# Replacing residues in a minibinder against a Hymenobacter NTF2 family protein

The target was a nuclear transport factor 2 family protein from Hymenobacter, and the sequence used may represent just one domain of it.

Target sequence: MTDAATLVRNYLTLLETCDPNPARYSDLLHPEVAESEYAYQLTQPERHGVQLAAQAFSLEHLHTCANDTVVVEARWWGEVGADAASFTRGQQLTAHFCMVFELHDGKIYRQRQYDC

The starting binder had 94 residues, forming three helices and a short terminal strand.

Starting sequence: GELTLDEMVERAKTLYNRFLELLEELKKDPSNKEIAEKYIEAAQEVIKANQEIFRYLKSLPKDSPERKEARKKLAEVVPYSVIPRNHLRVLISQ

In silico complex, binder last:
Amino acid sequence: MTDAATLVRNYLTLLETCDPNPARYSDLLHPEVAESEYAYQLTQPERHGVQLAAQAFSLEHLHTCANDTVVVEARWWGEVGADAASFTRGQQLTAHFCMVFELHDGKIYRQRQYDC
Amino acid sequence: GELTLDEMVERAKTLYNRFLELLEELKKDPSNKEIAEKYIEAAQEVIKANQEIFRYLKSLPKDSPERKEARKKLAEVVPYSVIPRNHLRVLISQ
Repeated sequence: MTDAATLVRNYLTLLETCDPNPARYSDLLHPEVAESEYAYQLTQPERHGVQLAAQAFSLEHLHTCANDTVVVEARWWGEVGADAASFTRGQQLTAHFCMVFELHDGKIYRQRQYDC
Repeated sequence: GELTLDEMVERAKTLYNRFLELLEELKKDPSNKEIAEKYIEAAQEVIKANQEIFRYLKSLPKDSPERKEARKKLAEVVPYSVIPRNHLRVLISQ
């Protein structure tokens, strides 16, 4: 049985592949995954989606908490894969953020992300 | 009118296939902003289709046989409705 910290690490490693195939993620995501912060942000008028060609996480802290919760503080790097809005292919993006994962039945049920 | 649950599932799979087609077009012409915007819109449609199925499931009584059946069908779309979030990054406009 995979513990919560290992599951989250595996998920972040999978994200780094930038693979669009949903089957790669099905073993890690709960079937009733809650509406993600991602979908909410895409519908905001001042926000834009961008296709990523590459990304990487540098995990600074990872904490397993009560109630099947995992908190990750990470530095992130991304490379834009295609022109869109104000972004140009090849543009380097960085961020420093905290991610909070809630797990149900050994799968990711919810992910929230907070930029620092 | 209304779509049945099975029709909603098939619509979600259809939208995902269109998303994949646009991804392939974008890979061939990554500087084409029109294709990139269509790709983003297609990804949003897949996400929205999955959310509609999930909202339907949540409208059913928690312990009902109908909700149990809807959950089984939603599980069919999770692999198709999950667009790798690393392909779409929502950024606050400056």

The site combined nonpolar and aromatic target residues, including Pro22, Leu29, Tyr38 and Leu42, with the acidic Glu32 and Glu35, a strand running through His48 and Val50, and a loop around Asp83. None of these binders was made or assayed, so every structure and binding effect is a prediction. Each design was built from, and compared with, the best one so far, called the baseline.

## 1. H87N

H87N was predicted to stabilize the complex greatly and became the baseline. At the end of the binder's third helix, His87 had hydrogen-bonded to the backbones of target Cys18 and Leu52. Asn87 instead lay against target Val50 and made a backbone hydrogen bond with it. The binder shifted, bringing its Val82 against target Tyr25 and its Ile83 against target Cys18 and Asp19, while its Val90 left target Tyr38. The smaller side chain may have let the helix seat better.

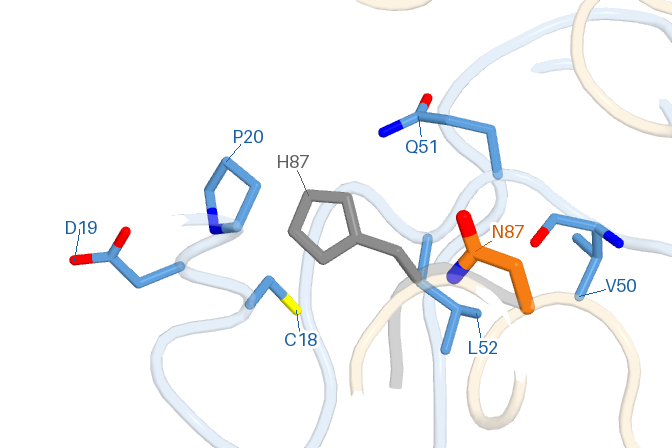
H87N near target Cys18, Val50 and Leu52, with the old side chain gray, the new one orange and target residues blue. Dashes in these pictures mark polar contacts in a single prediction; the text goes by what most predictions agree on, which may be fewer bonds.

## 2. R71Y

The prediction for R71Y was a strongly destabilized complex. Arg71, in the third helix, had rested on target Pro31 and Glu32 and formed a salt bridge with the latter. With tyrosine, the binder could not be placed reliably. Losing the positive charge beside an acidic residue was a plausible cause.

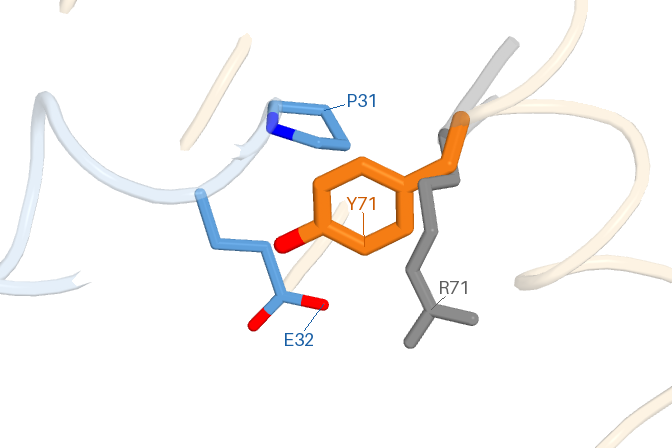
R71Y laid onto the earlier pose, with target Pro31 and Glu32.

## 3. Q51I, Y80W, L91H and I92H

Together, Q51I, Y80W, L91H and I92H were predicted to destabilize the complex severely, and no dependable binding arrangement emerged. In the binder, Tyr80 had leaned on target Pro22, Gln51 and Leu91 had made only glancing contacts, and Ile92 had no consistent partner. The larger tryptophan might have crowded the proline, but no replacement could be singled out.

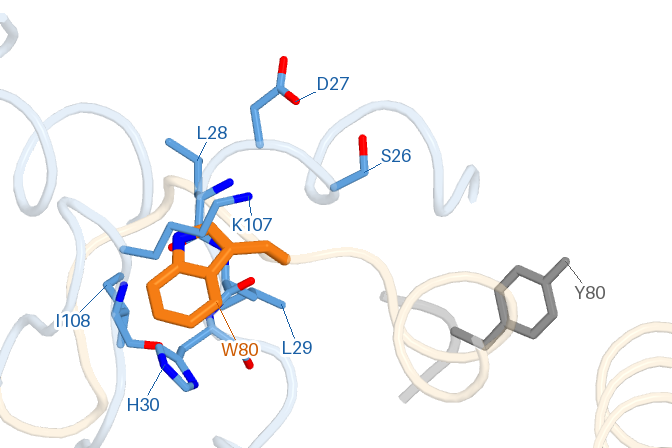
Y80W superimposed on the earlier pose, near target Ser26, Leu29 and His30.

## 4. Q51R

On its own, Q51R was predicted to destabilize the complex sharply. The binder's Gln51, in the second helix, had only brushed target Glu35, Ala39 and Tyr40. Arginine might seem a natural partner for Glu35, yet the binder's position became uncertain. Such light contacts did not explain so large a loss.

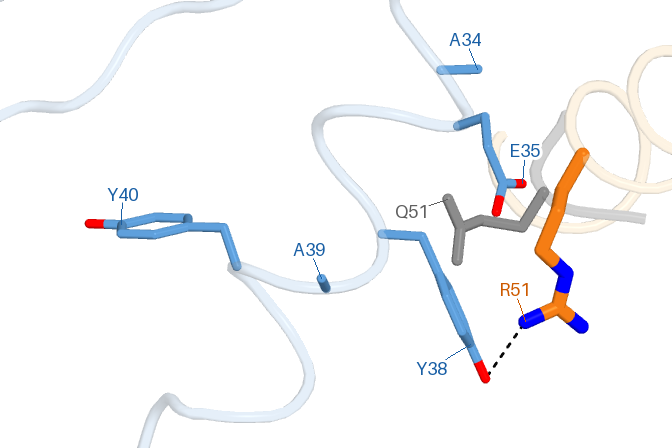
Q51R beside target Glu35, Ala39 and Tyr40.

## 5. V82K, L91V, S93H and Q94R

Combining V82K, L91V, S93H and Q94R gave a complex predicted to be far less stable, with no trustworthy placement. Binder Val82 had sat against target Tyr25, whereas the other positions, near the chain's end, had touched the target lightly or inconsistently. Putting lysine's charge into a nonpolar contact was a likely liability, though it was not tested alone.

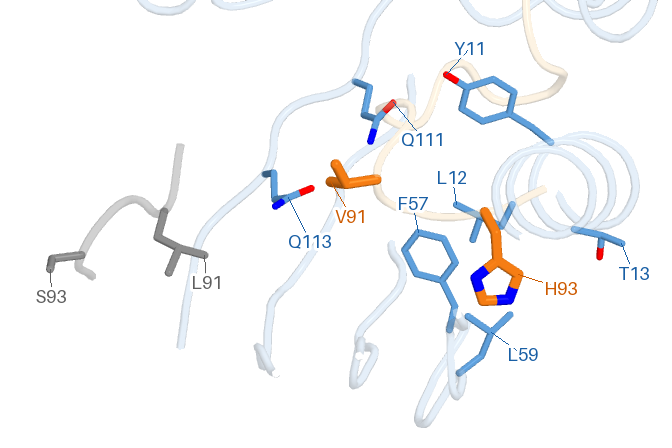
L91V and S93H laid onto the earlier pose, near target Tyr11, Phe57 and Gln113.

## 6. A36S

A36S was predicted to stabilize the complex, and it was carried forward. Ala36, early in the second helix, had touched target Ala84. Serine kept that contact and added a hydrogen bond to the backbone of target Asp83, while binder Asn86 gained contact with target Leu15. A small hydroxyl group can satisfy an exposed loop backbone with little added bulk, which may account for the gain.

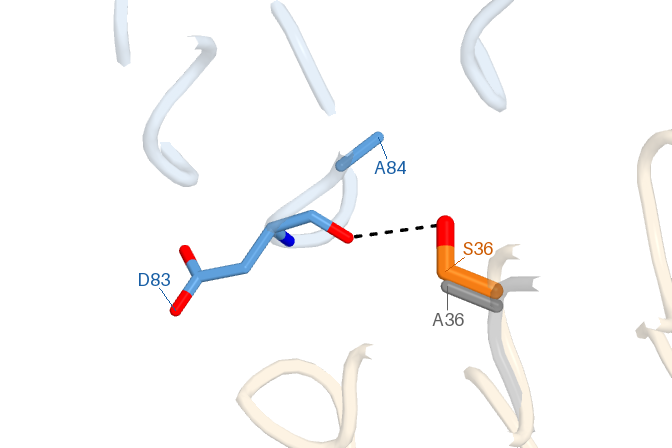
A36S beside target Asp83 and Ala84.

## 7. L91M

With L91M, the complex was predicted to be destabilized, so leucine stayed. In the binder's strand, Leu91 had nestled against target His48, Gly49, Val50 and Phe87. Methionine made a backbone hydrogen bond with His48 but kept side-chain packing only with Phe87. In this setting, the flexible, unbranched side chain apparently covered the surface less well.

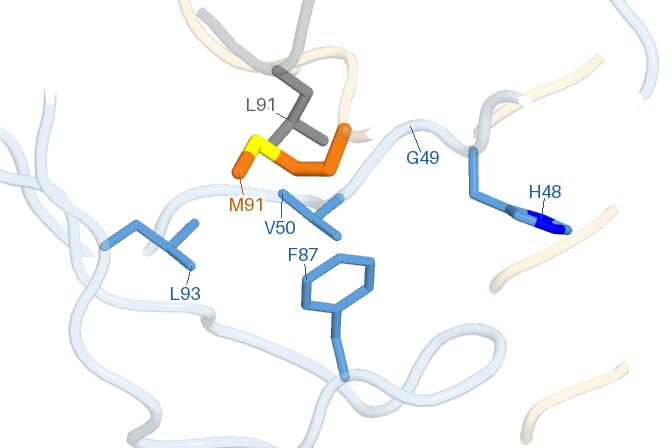
L91M among target His48, Gly49, Val50, Phe87 and Leu93.

## 8. I47P, R71Y, N86D and R89H

The set I47P, R71Y, N86D and R89H was predicted to destabilize the complex heavily, leaving the binding mode unresolved. Binder Ile47 had contacted target Leu42 and Thr43, and binder Arg89 had lain against target Tyr38 and Gln113. Binder Asn86 had touched target Leu15 and hydrogen-bonded to target Gln55. R71Y, which removed the salt bridge to target Glu32, had already been damaging alone, and proline probably disturbed the second helix. Little could therefore be learned about positions 86 and 89.

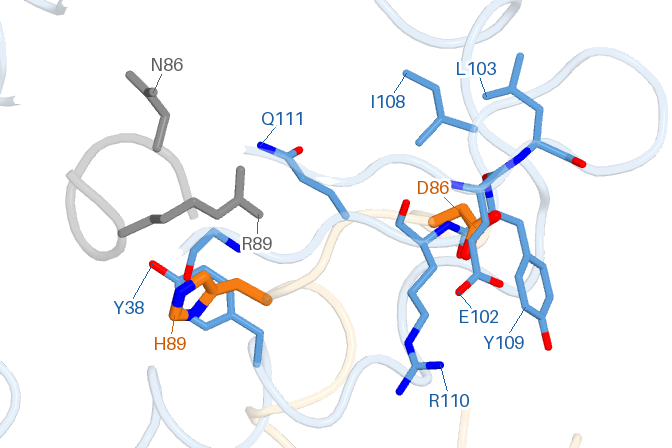
R89H and N86D superimposed on the earlier pose, near target Tyr38, Gln111 and Gln113.

## 9. S36L, Y39F, P84A and L91M

Together, S36L, Y39F, P84A and L91M were predicted to stabilize the complex, and all four entered the baseline. Leu36 kept the contact with target Ala84 but gave up serine's hydrogen bond. Phe39 met target Gln51 as tyrosine had, and neither residue at position 84 held a lasting contact. Met91 hydrogen-bonded through its backbone to target His48 and now reached target Val50 and Leu93 as well as Phe87.

The binder also moved. Its Gln44, Ile47 and Gln51 gained contacts with target Leu42, Tyr38 and Glu35, respectively, while its Lys33 and Ile40 lost theirs. No single replacement could take the credit, and methionine's earlier showing suggested that its effect depended on context.

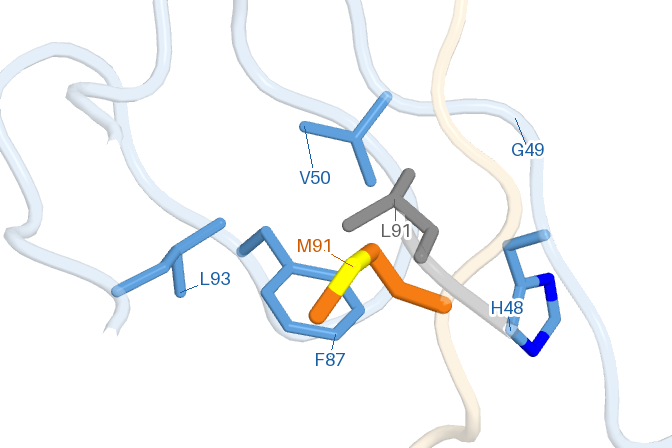
L91M with target His48, Val50, Phe87 and Leu93.

## 10. K27M

A large destabilization of the complex was predicted for K27M. Lys27, in the first helix, had only grazed target Gln51. Methionine instead met target His61, His63 and Val71 in a displaced arrangement. The binder's Tyr16, Leu23 and Gln51 lost their respective contacts with target Pro22, Gln51 and Glu35. An added hydrophobic group may have favored a competing placement.

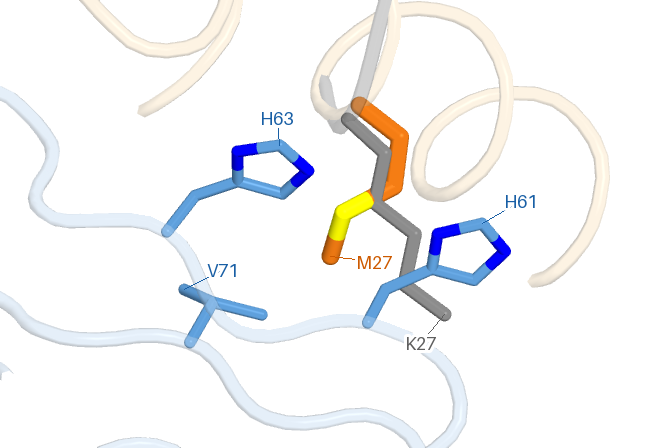
K27M near target His61, His63 and Val71, with the old binder laid onto the new pose.

## 11. V82Y

V82Y was predicted to destabilize the complex markedly. Binder Val82 had fitted among target Tyr11, Tyr25 and Leu29. The binder now took a different orientation, with its new tyrosine against target Tyr40 and Gln44. The original hydrophobic niche probably suited a compact side chain, an interpretation also consistent with the earlier design containing V82K.

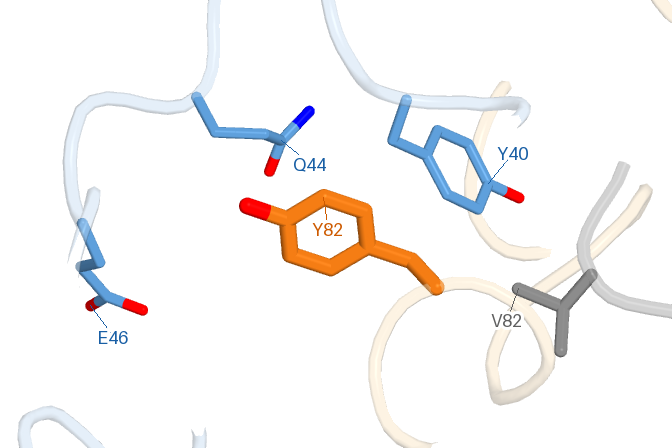
V82Y near target Tyr40, Gln44 and Glu46, with the old binder superimposed on the new pose.

## 12. R67Q, Y80L, R85H and Q94R

R67Q, Y80L, R85H and Q94R were jointly predicted to destabilize the complex greatly. The binder docked differently, and Gln67 lacked the arginine's salt bridge to target Glu32. Position 80 moved from target Pro22 to Phe87, while position 85 exchanged target Ser36 and Tyr38 for Gln111 and Gln113. Position 94 lost a faint contact with target Ser86. Several supports along the third helix changed at once, so their contributions could not be separated.

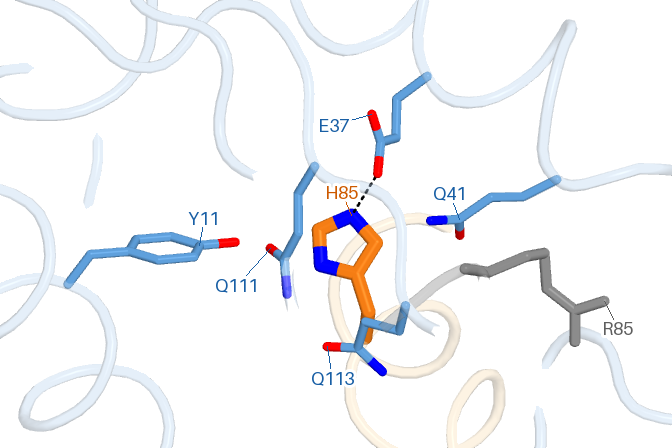
R85H near target Gln111 and Gln113, with the old binder laid onto the new pose.

## 13. F39Y, I83F, N86V and L88W

The complex was predicted to be severely destabilized by F39Y, I83F, N86V and L88W, and no reliable arrangement was found. Binder Ile83 had fitted against target Pro20, Pro22 and Tyr25, and binder Leu88 against target Tyr38, Gly49 and Val50. Larger rings may have overfilled these spaces. Valine also could not reproduce Asn86's side-chain hydrogen bonding near target Leu15 and Gln55. Tyr39, beside target Gln51 in earlier baselines, seemed the least likely cause.

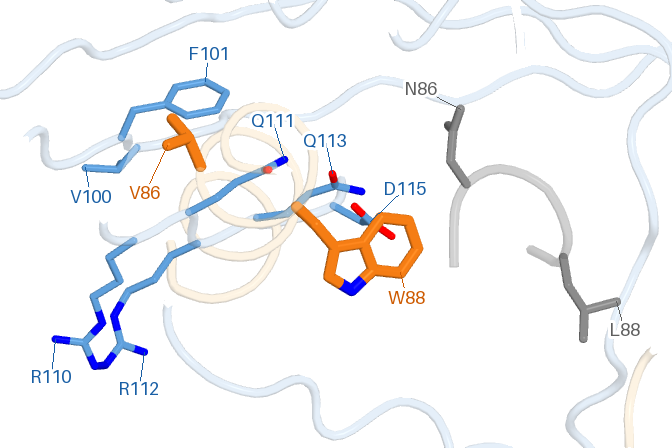
L88W and N86V laid onto the earlier pose, near target Phe101, Gln111 and Gln113.

## 14. P79A

For P79A, the prediction was a strongly destabilized complex. Pro79, in the third helix, had pressed against target Pro22, Tyr25 and Leu29, and with alanine the binder had no well-defined placement. Proline's ring probably supplied both a close nonpolar fit and a local backbone shape that alanine could not maintain.

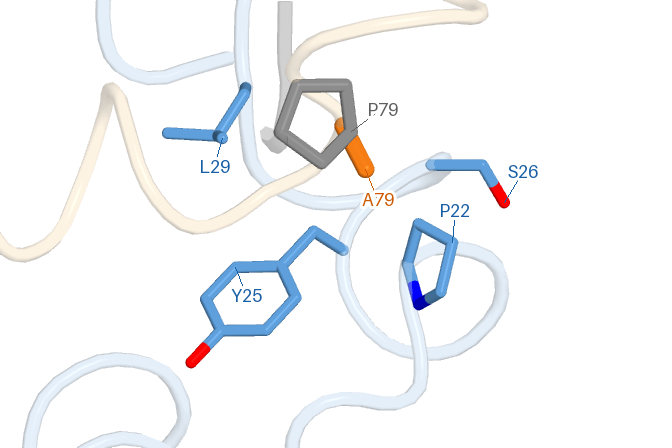
P79A superimposed on the earlier pose, with target Pro22, Tyr25, Ser26 and Leu29.

## 15. P30W

P30W was predicted to leave the stability of the complex about unchanged, and proline was retained. In the loop between the binder's first two helices, both residues touched target Ala82 and Arg89 and made a backbone hydrogen bond with target Asp83. Tryptophan added packing against Asp83, while binder Val90 lost contact with target Gln41. The position appeared to have room for bulk without rewarding it.

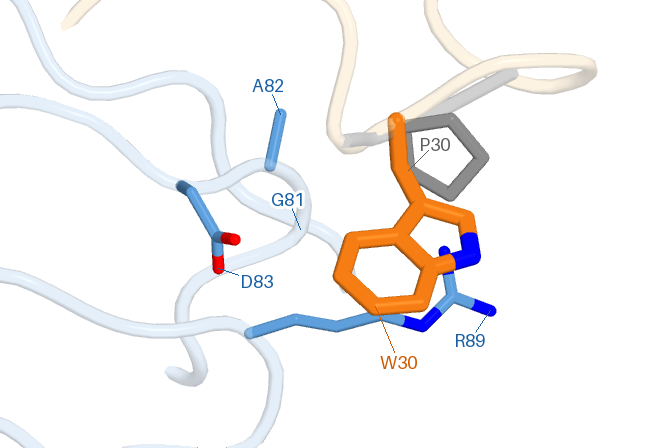
P30W beside target Gly81, Ala82, Asp83 and Arg89.

## 16. M91Q

With M91Q, the complex was predicted to be about as stable as before, so the baseline stood. Glutamine preserved the backbone hydrogen bond to target His48 and the contacts with target Val50, Phe87 and Leu93. Its similar length may have let it cover the same surface despite its polar tip.

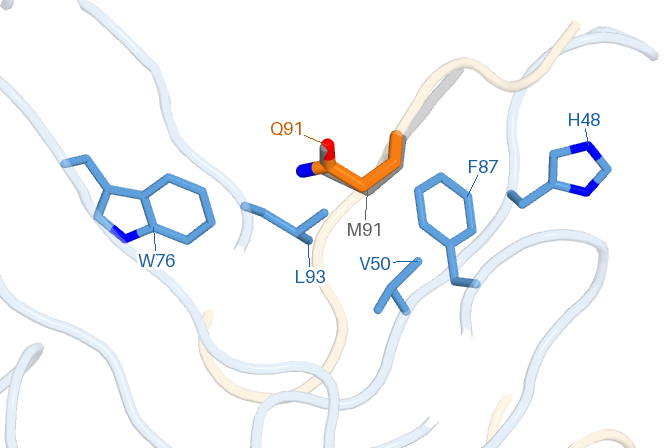
M91Q among target His48, Val50, Trp76, Phe87 and Leu93.

## 17. N87V

N87V was predicted to destabilize the complex substantially. In this baseline, binder Asn87 only skimmed target Cys18, Val50, Gln51 and Leu52, and valine still brushed Val50 and Leu52. Yet the binder slid, separating its Tyr16, Gln51 and Leu57 from target Pro22, Glu35 and Glu32, respectively. The local contacts explained little. Asparagine may have suited the turn from helix to strand better than either branched valine or the larger histidine.

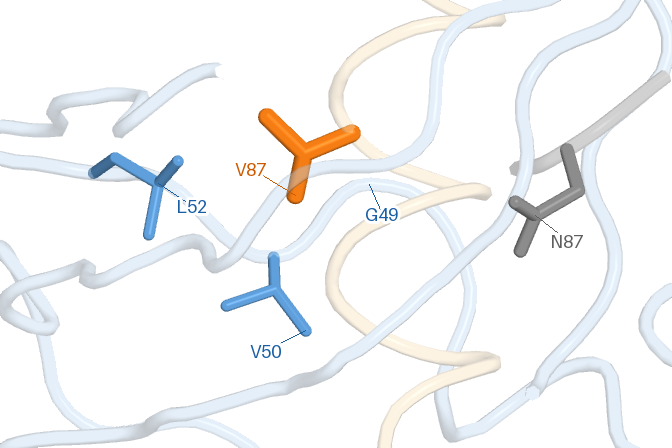
N87V near target Gly49, Val50 and Leu52, with the old binder laid onto the new pose.

## 18. R71I

The replacement R71I was predicted to destabilize the complex severely, leaving the binder without a credible placement. Isoleucine offered nonpolar surface for target Pro31 but could not replace arginine's salt bridge to target Glu32. Together with R71Y, this suggested that the position needed arginine's charge, its reach, or both.

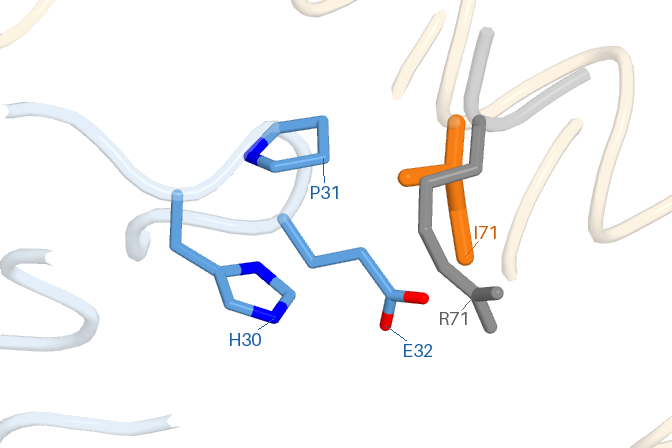
R71I superimposed on the earlier pose, with target His30, Pro31 and Glu32.

## 19. R85Q

R85Q was predicted neither to stabilize nor to destabilize the complex appreciably, and it was not adopted. Like arginine, glutamine in this third-helix position hydrogen-bonded to target Ser36 and lay against target Tyr38. Elsewhere, binder Ser93 gained contact with target Phe87, and binder Val90 lost target Gln41. The hydrogen bond and packing apparently did not require a charge.

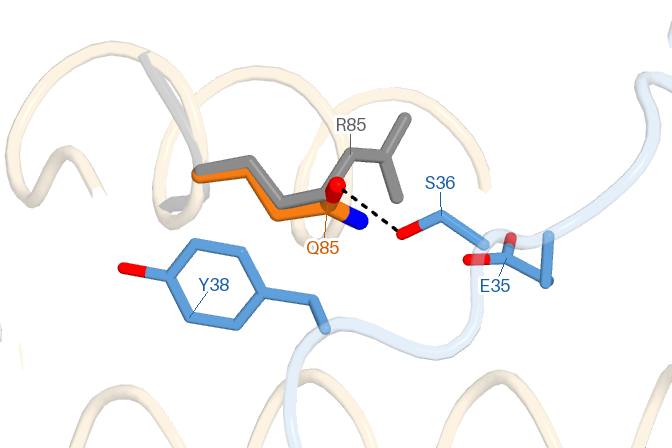
R85Q beside target Glu35, Ser36 and Tyr38.

## The resulting binder

Design 9 was the best overall. It differed from the start by A36L, Y39F, P84A, H87N and L91M, and was predicted to form a far more stable complex with a confidently modelled interface.

Final sequence: GELTLDEMVERAKTLYNRFLELLEELKKDPSNKEILEKFIEAAQEVIKANQEIFRYLKSLPKDSPERKEARKKLAEVVPYSVIARNNLRVMISQ

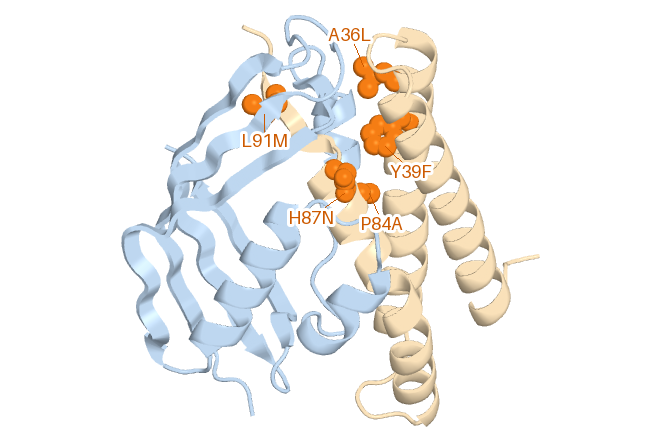
The final complex, with the target pale blue, the binder pale orange and side chains that differ from the start as orange spheres.

## What this target wants from a binder

The predictions favored compact nonpolar residues on the binder's third helix, particularly Pro79 and Val82, against the patch formed by target Tyr11, Pro22, Tyr25 and Leu29. Binder Ile83 extended that contact, although it was never varied alone. The predictions also favored positive charge at target Glu32, supplied by binder Arg71 alongside Lys58 and Arg67.

Asparagine was the preferred residue tried at binder position 87. It led into a strand whose backbone paired with target Val50, His48 and Glu46, while binder Leu88 and Val90 covered target Tyr38. Other binder positions allowed more freedom: 85 accepted arginine or glutamine as a partner for target Ser36, 91 accepted methionine or glutamine in the final setting, and 30 accepted proline or tryptophan.

The predictions argued against uncharged hydrophobic residues at binder position 71, a large ring at 82, alanine at 79 and valine at 87. They also disfavored methionine at 27 and arginine at 51, where even lightly contacting residues proved sensitive to replacement.